The binder covered a patch of β-strands and adjoining loops, with a short helix at one edge, on a bacterial putative ATP-dependent zinc protease domain-containing protein. The patch offered aromatic and aliphatic side chains, exposed backbone groups, and charged residues of both signs.

Target sequence: MSASECIGWREWARLPELGIDAIKVKVDTGARTSALHAFEVKTFMQDGREWVRFRIHPLQNNTELECECVCPVLDRRQVSDSGGHREERVVIQADIEMGGRRWPIEITLTDRETMKFRMLLGRTAMKGLHVDPQASFLLGGNQRESL

Starting binder, a helical minibinder of 85 residues: GPSRKEEWRIIQRAINRFQRFAEANPGAPEEAIELFRILIAEALAEMIRRGFSAEQVEAAGALLEDILNDYKQEQRRLRRARRLQ

Computed backbone of the complex, before any changes:
């Protein structure tokens, strides 16, 4: 990841390990850790290790496309919601791919309301990136948006 | 020995291939079920070849079977919903 790479405040990304070929991300410099809107999030133990199973709708205007994901739990984190209630969220590690570059990030799973985006890109995912808050999709548009 | 990330990749790849077929062929649930059984068998065989323990292979099979059973239940619900119309 080059120190000179610039991204817009929103970009198209892929999460190839999770089978997500296109997801719109919003940059959230106010958040340390990235967040993914997931539903039916269930954890379970397998061979002394914790796993999580969940589903997502990766496209904003399409609830027919649904991805089933299962992966190891990396961590559990306490976060405060807008009502001041603390909640524990499952954290996973998965590769993100943007602009032809691929690197691992930590992602919290949340089933709470999200704005217009299924995924928020947090500060720890943005090492060596600069953000242009007035630009969108600097790394390229995604024709899947016309679905 | 083989790693947790390697185990995850094998399992998730089977799920991803199944989902792509099921999404592309929504009118063919029996074919999707047959495909997933094949993909489960291939995933478990790959785990054995890579040296995962019998316990790990059994647990992966149970997980993948749970996903298959959920799909079967959803297809049964859709068929029942059609009859109630």
């Amino acid at each position: 990841m080059s120190a000179s790479e610039c991204i817009g405040w929103r970009e198209w990304a892929r999460l190839p390990e999770l089978g997500i070929d296109a997801i719109k991300v919003k940059v959230d410099t106010g958040a340390r850790t990235s967040a993914l809107h997931a539903f039916e999030v269930k954890t379970f133990m397998q061979d002394g290790r914790e796993w999580v199973r969940f589903r997502i709708h990766p496209l904003q205007n399409n609830t027919e496309l649904e991805c089933e994901c299962v992966c190891p739990v990396l961590d559990r984190r306490q976060v405060s919601d807008s009502g001041g209630h603390r909640e524990e969220r499952v954290v996973i590690q998965a590769d993100i791919e943007m602009g032809g570059r691929r690197w691992p990030i930590e992602i919290t799973l949340t089933d709470r309301e999200t704005m217009k985006f299924r995924m928020l890109l947090g500060r720890t995912a943005m090492k060596g990136l600069h953000v242009d808050p007035q630009a969108s999709f600097l790394l390229g548009g995604n024709q899947r948006e016309s679905l | 020995g083989p790693s947790r990330k390697e185990e995850w990749r094998i399992i998730q790849r089977a799920i991803n291939r199944f989902q792509r077929f099921a999404e592309a062929n929504p009118g063919a649930p029996e074919e999707a079920i047959e495909l997933f059984r094949i993909l489960i068998a291939e995933a478990l065989a790959e785990m054995i070849r890579r040296g995962f323990s019998a316990e790990q292979v059994e647990a992966a099979g149970a997980l993948l079977e749970d996903i298959l059973n959920d799909y079967k239940q959803e297809q049964r619900r859709l068929r029942r919903a059609r009859r109630l119309q």

In the starting design, binder helix 1 ran along the target strand from C67 to P72 and also reached target W51, E17 and D21. Binder helix 3 lay against target F44, Q46, D47 and R53. All structures and binding outcomes here were predicted computationally, and none was measured at the bench. Each variant was compared with the current lead, the best design up to that point.

## Trial 1: W8R

W8R was predicted to bind worse than the starting design. On helix 1, binder W8 had packed against target E17, W51, C71, P72 and A94 and hydrogen-bonded to the backbone of V70. The arginine variant could not be placed with confidence. A flexible, charged chain probably made a poor substitute for the broad indole ring in this largely nonpolar site, and W8 was kept.

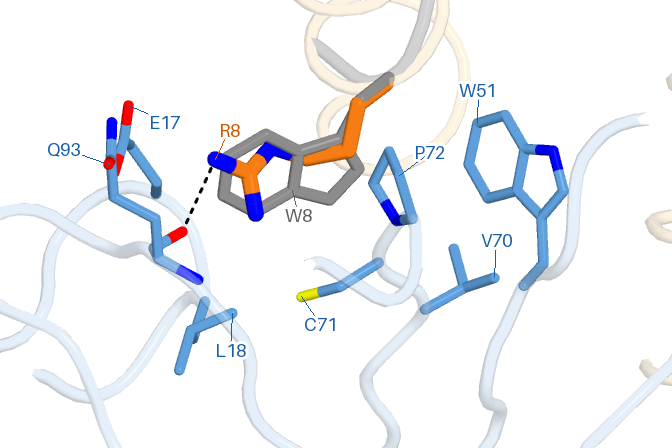
W8R, with the old side chain in gray, the new one in orange, and target residues including E17, W51, V70, C71 and P72 in blue. Only one of the repeated predictions is pictured each time, with dashes for its possible hydrogen bonds; a bond that most other predictions lack is treated as absent in the text.

## Trial 2: E7H

E7H was predicted to be deleterious. Binder E7, on helix 1, had hydrogen-bonded to target Q46 while resting against W51, and with histidine there was no reliable binding pose. The shorter, stiffer side chain may have been unable to serve both partners at once. The starting design remained the current lead.

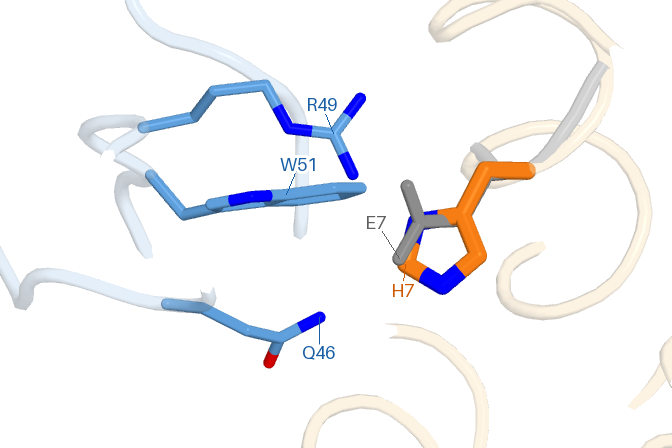
E7H laid onto the earlier design's pose, beside target Q46, R49 and W51.

## Trial 3: E7I

At the same position, E7I was predicted to diminish binding and was dropped. The modelled complex was too uncertain to show new contacts. Isoleucine could in principle pack against target W51, but its side chain cannot hydrogen-bond to Q46, which suggested that nonpolar contact alone did not replace the glutamate.

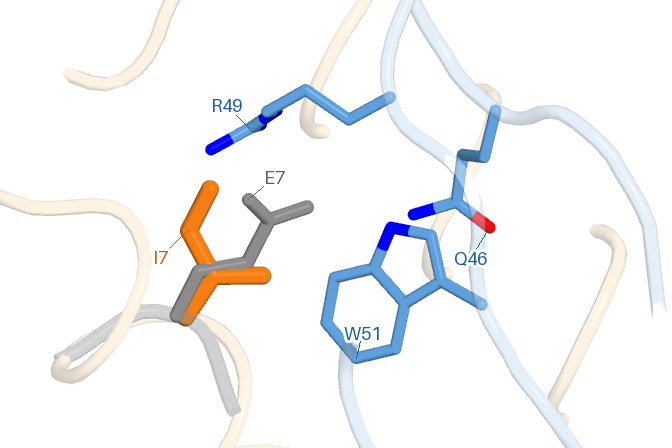
E7I superimposed on the earlier design's pose, with target Q46, R49 and W51.

## Trial 4: K5F

K5F was predicted to boost binding greatly. Binder K5, on helix 1, had only grazed target E17, and the phenylalanine made no consistent contact with the target, so the contacts did not explain the gain. An indirect effect on the binder's own structure was one possibility. The K5F variant became the current lead.

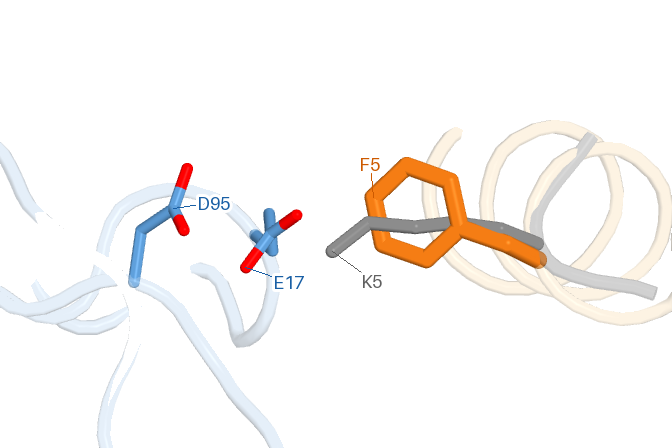
K5F, shown with target E17 and D95.

## Trial 5: D70Q

With D70Q, the design was predicted to bind worse than the current lead. The salt bridge from binder D70, on helix 3, to target R53 became a hydrogen bond from the neutral glutamine. Elsewhere, binder D66 picked up a salt bridge with R53, and binder E7 lost its hydrogen bond to target Q46. The replacement bridge apparently did not make up for the losses, and D70 stayed.

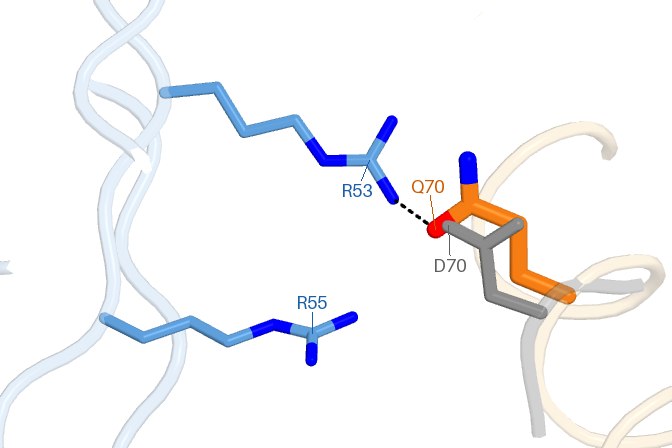
D70Q beside target R53 and R55.

## Trial 6: N16Q

N16Q was predicted to be strongly deleterious and was set aside. In the current lead, N16 on binder helix 1 hydrogen-bonded to the backbone of target E17 and packed against G19. Glutamine left the binder without a dependable placement. It carries the same amide one methylene farther out, so the likely problem was excess length where the helix passed close to the target backbone.

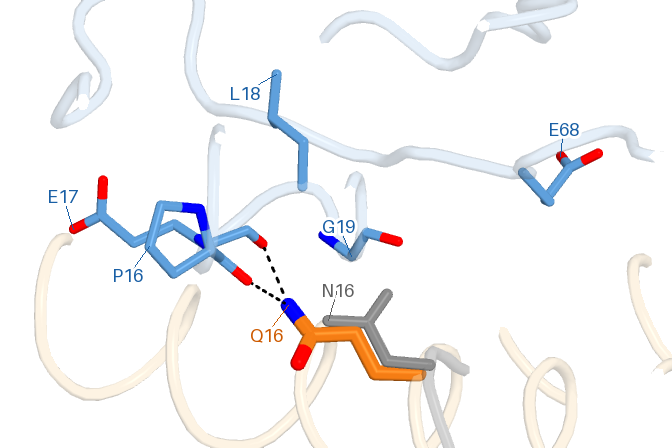
N16Q with target P16, E17, L18, G19 and E68.

## Trial 7: N16S

The N16S variant was predicted to bind far worse, leaving the current lead unchanged. No trustworthy pose emerged. Serine is small and polar, so crowding was an unlikely cause. Its hydroxyl may instead have fallen short of the target E17 backbone that asparagine had reached, while offering less surface to G19.

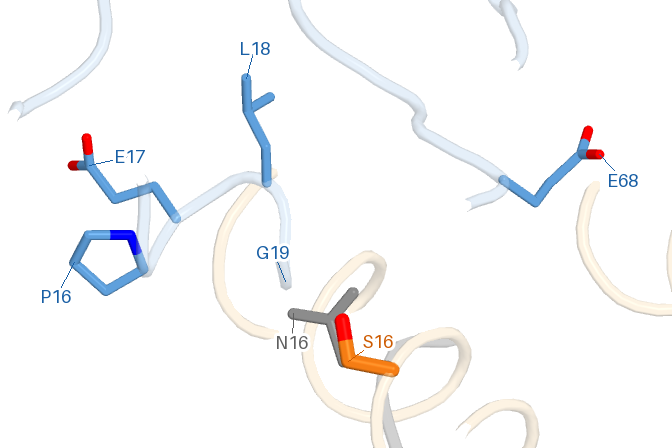
N16S beside the target segment from P16 to G19.

## Trial 8: N16H

N16H was predicted to diminish binding sharply. Asparagine's contacts with target E17 and G19 gave way to an uncertain complex. Histidine can donate a hydrogen bond, but its ring is bulkier and presents the donor differently, which plausibly did not suit this backbone site. The edit was not retained.

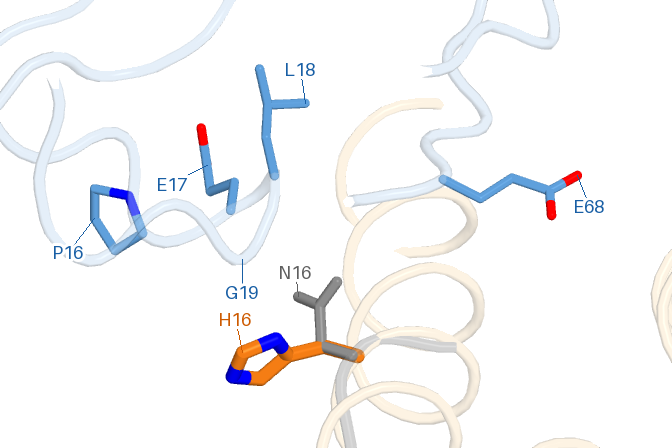
N16H, shown with target P16 through G19 and E68.

## Trial 9: I67R

I67R was predicted to be highly deleterious and was discarded. Binder I67, on helix 3, had packed against target E68, whereas the arginine variant had no well-defined position on the target. Although arginine can pair with glutamate, target R53 also lay nearby. Repulsion from that residue, or the loss of compact nonpolar packing, could have accounted for the result.

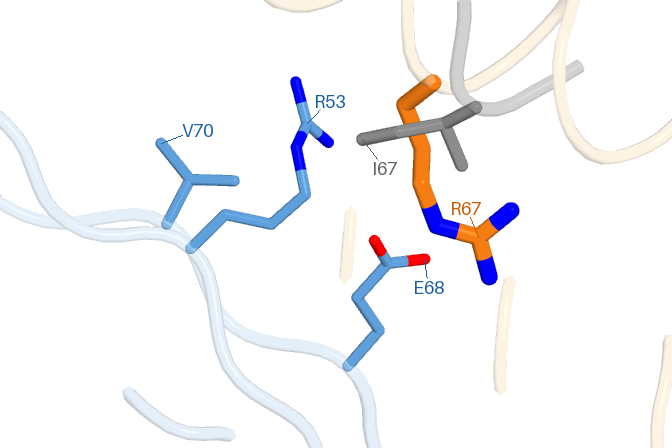
I67R with target R53, E68 and V70.

## Trial 10: R4E

R4E was predicted to be neutral. Binder R4, early in helix 1, had sat near the like charge of target R49, packed against R49 and P72, and hydrogen-bonded to the backbone of V73. Glutamate kept the packing with R49 and formed a salt bridge to it, but gave up the P72 and V73 contacts. The gain and losses seemed to cancel, and the current lead kept R4.

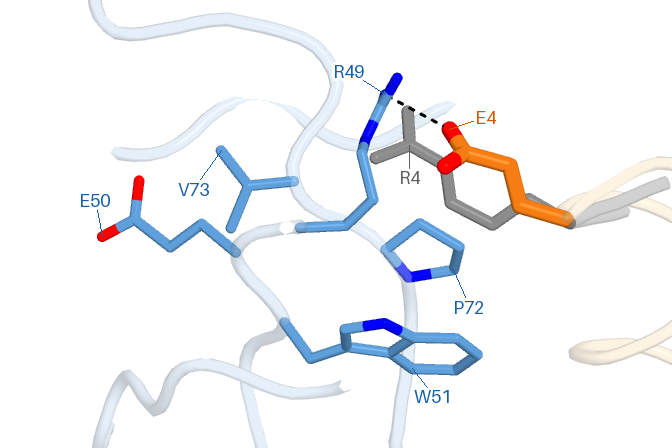
R4E among target R49, E50, W51, P72 and V73.

## Trial 11: N16T

N16T was predicted to diminish binding and was not carried forward. Threonine still touched target G19 but lacked asparagine's hydrogen bond to the E17 backbone. Binder Q12 also shifted its packing from target C69 to L18. The setback was milder than with glutamine, serine or histidine, perhaps because threonine preserved part of the original fit.

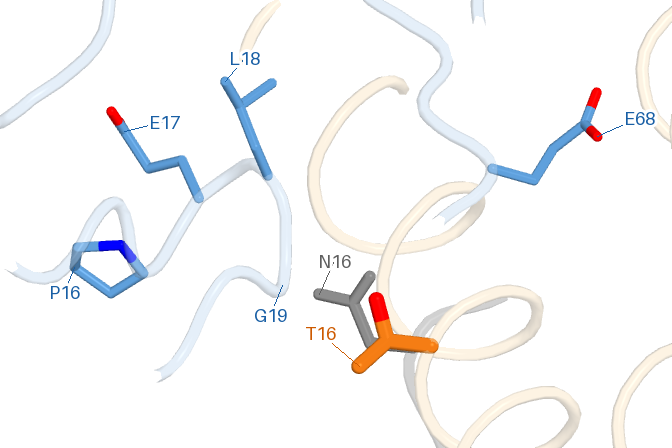
N16T next to target P16, E17, L18 and G19.

## Trial 12: E7F

The design carrying E7F was predicted to bind much worse, so E7 stayed. Its arrangement on the target could not be established. Phenylalanine removed the group that had hydrogen-bonded to target Q46, and its ring may have been too large for the space beside W51. Having an aromatic neighbour was no guarantee of useful stacking.

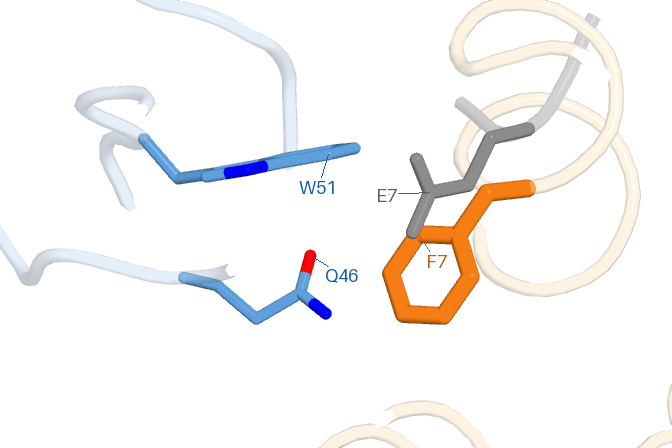
E7F with target Q46 and W51.

## Trial 13: Q12Y

Q12Y was predicted to be severely deleterious and was dropped. Binder Q12, on helix 1, had hydrogen-bonded to the backbone of target E68 and V70 and packed against C69. The tyrosine variant gave no convincing pose. A glutamine amide can both donate to and accept from an exposed strand edge, a geometry that a bulky phenol probably could not reproduce.

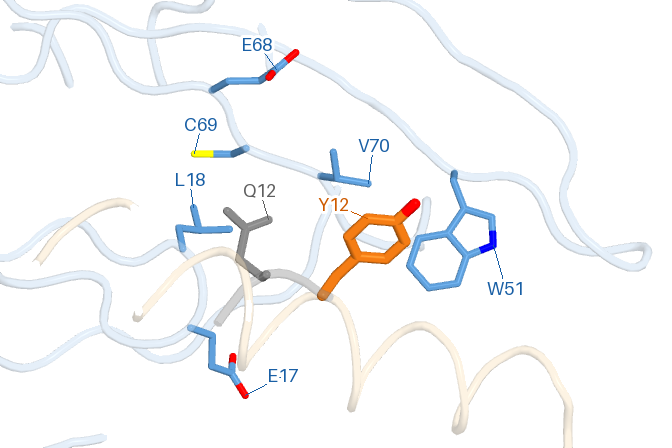
Q12Y, shown with target E17, L18, W51, E68, C69 and V70.

## Trial 14: D66E

D66E was predicted to be beneficial, and it joined K5F in the current lead. On binder helix 3, both the old aspartate and the new glutamate made only marginal contact with target R53, so the contacts offered no clear explanation. The longer side chain may have brought its charge toward R53 more easily, and glutamate also generally favors helices more than aspartate does.

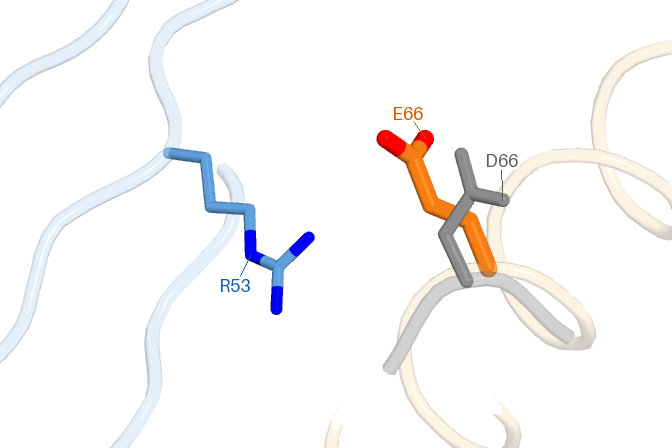
D66E beside target R53.

## Trial 15: L63R

L63R was predicted to diminish binding greatly. Binder L63, on helix 3, had rested against target F44 and V70, and with arginine the binder's placement became unreliable. Burying a charge against these hydrophobic side chains would be costly, which was the likely reason. The leucine was retained.

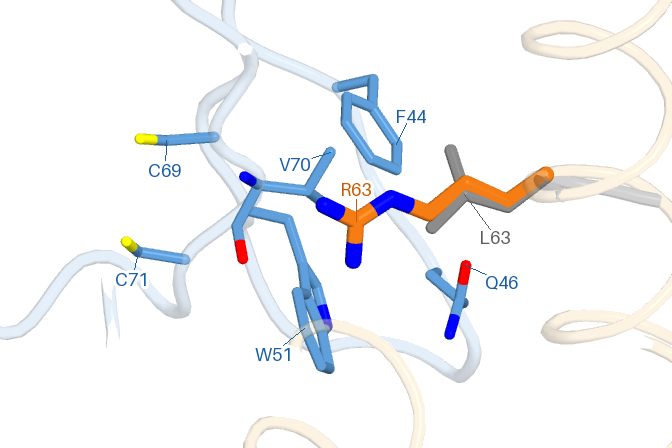
L63R laid onto the earlier design's pose, with target residues including F44, Q46, W51 and V70.

## Trial 16: N16L

N16L was predicted to bind far worse than the current lead and was set aside. The complex was too poorly defined to assign contacts. Leucine resembles asparagine in length and branching, but its side chain cannot hydrogen-bond to the target E17 backbone. Together with the earlier substitutions here, this suggested a need for both a polar group and the particular reach of asparagine.

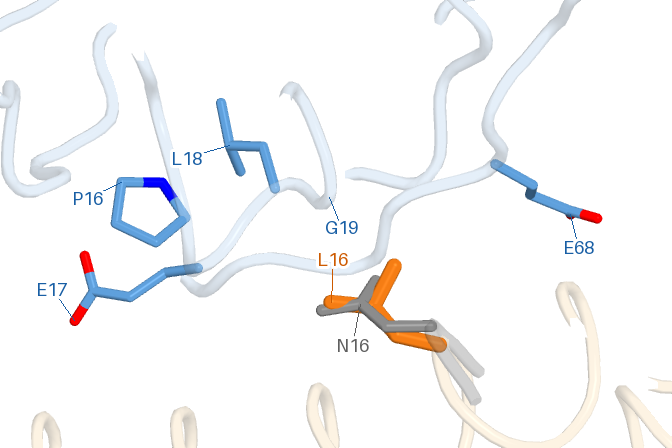
N16L near target P16 through G19 and E68.

## Trial 17: R9M

The R9M edit was predicted to be deleterious. Binder R9, on helix 1, had formed a salt bridge with target E17, whereas methionine merely packed against it. Binder R4 also lost its hydrogen bond to the target V73 backbone. Charge pairing appeared to suit E17 better than nonpolar contact, although the change at R4 may have contributed. R9 was kept.

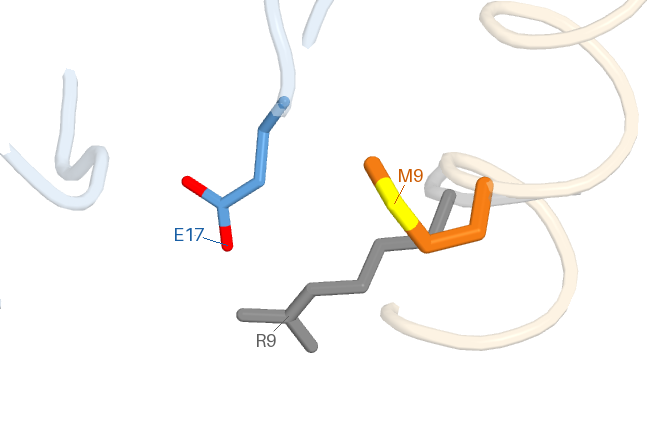
R9M with target E17.

## Trial 18: E7Y

E7Y was predicted to diminish binding steeply and was not adopted. In the current lead, binder E7 still engaged target Q46 and W51, though it lay near the like charge of target D47. Tyrosine removed that charge, yet no reliable pose resulted. As with histidine, isoleucine and phenylalanine, a ringed or branched side chain seemed unable to match glutamate's slender reach to Q46.

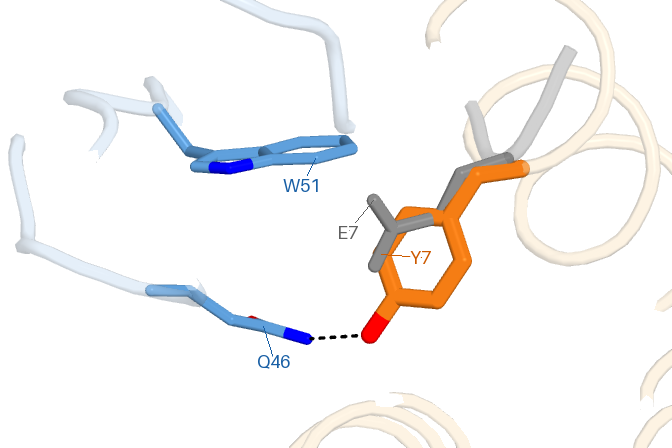
E7Y beside target Q46 and W51.

## Trial 19: E23N

E23N was predicted to bind better and became the current lead. On binder helix 1, asparagine kept the hydrogen bond that glutamate had made to the backbone of target E66 and added packing against L65. Binder Q19 moved onto target E66, giving up its packing with C67 and E68 and its hydrogen bond to the E68 backbone. A shorter, neutral side chain may have suited this acidic loop, though the mixed changes left the cause uncertain.

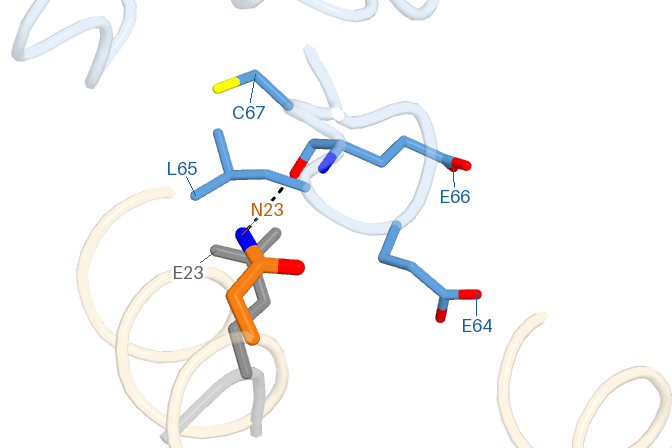
E23N with target E64, L65, E66 and C67.

## The best design

The best design of the series was K5F+D66E+E23N. It was predicted to bind far better than the start, and its interface was modelled with confidence. In this complex, binder E66 formed a salt bridge with target R53, as did binder D70.

Final sequence: GPSRFEEWRIIQRAINRFQRFANANPGAPEEAIELFRILIAEALAEMIRRGFSAEQVEAAGALLEEILNDYKQEQRRLRRARRLQ

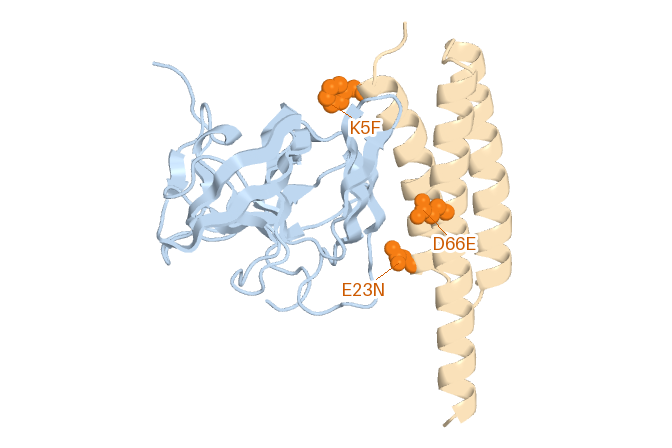
The whole final complex, with the target in pale blue, the binder in pale orange, and the side chains changed by K5F+D66E+E23N as orange spheres.

## What this target wants from a binder

The predictions favored a nonpolar centre, with binder W8 against target W51, C71 and P72, binder L63 against F44 and V70, and binder I67 against R53 and E68. Arginine was predicted to diminish binding at each of these positions. Binder I15 also packed against target E68 and V70 but was never varied.

Around that centre, they favored polar side chains of closely matched length: glutamine at binder position 12 for the target E68 and V70 backbone, asparagine at 16 for the E17 backbone, and glutamate at 7 for Q46. Aromatic replacements fared poorly at all three, as did aliphatic ones at 7 and 16. At 16, even glutamine, serine and threonine were disfavored.

Toward the edges, the predictions favored arginine at binder position 9 opposite target E17, glutamate at 66 and aspartate at 70 opposite target R53, and a neutral asparagine at 23 beside target L65 and E66. Removing the charge at 9 or 70 was predicted to be deleterious, while binder position 4 accepted either arginine or glutamate. Phenylalanine was strongly favored over lysine at binder position 5 despite making no steady contact, so the predictions also rewarded attention to residues just outside the interface.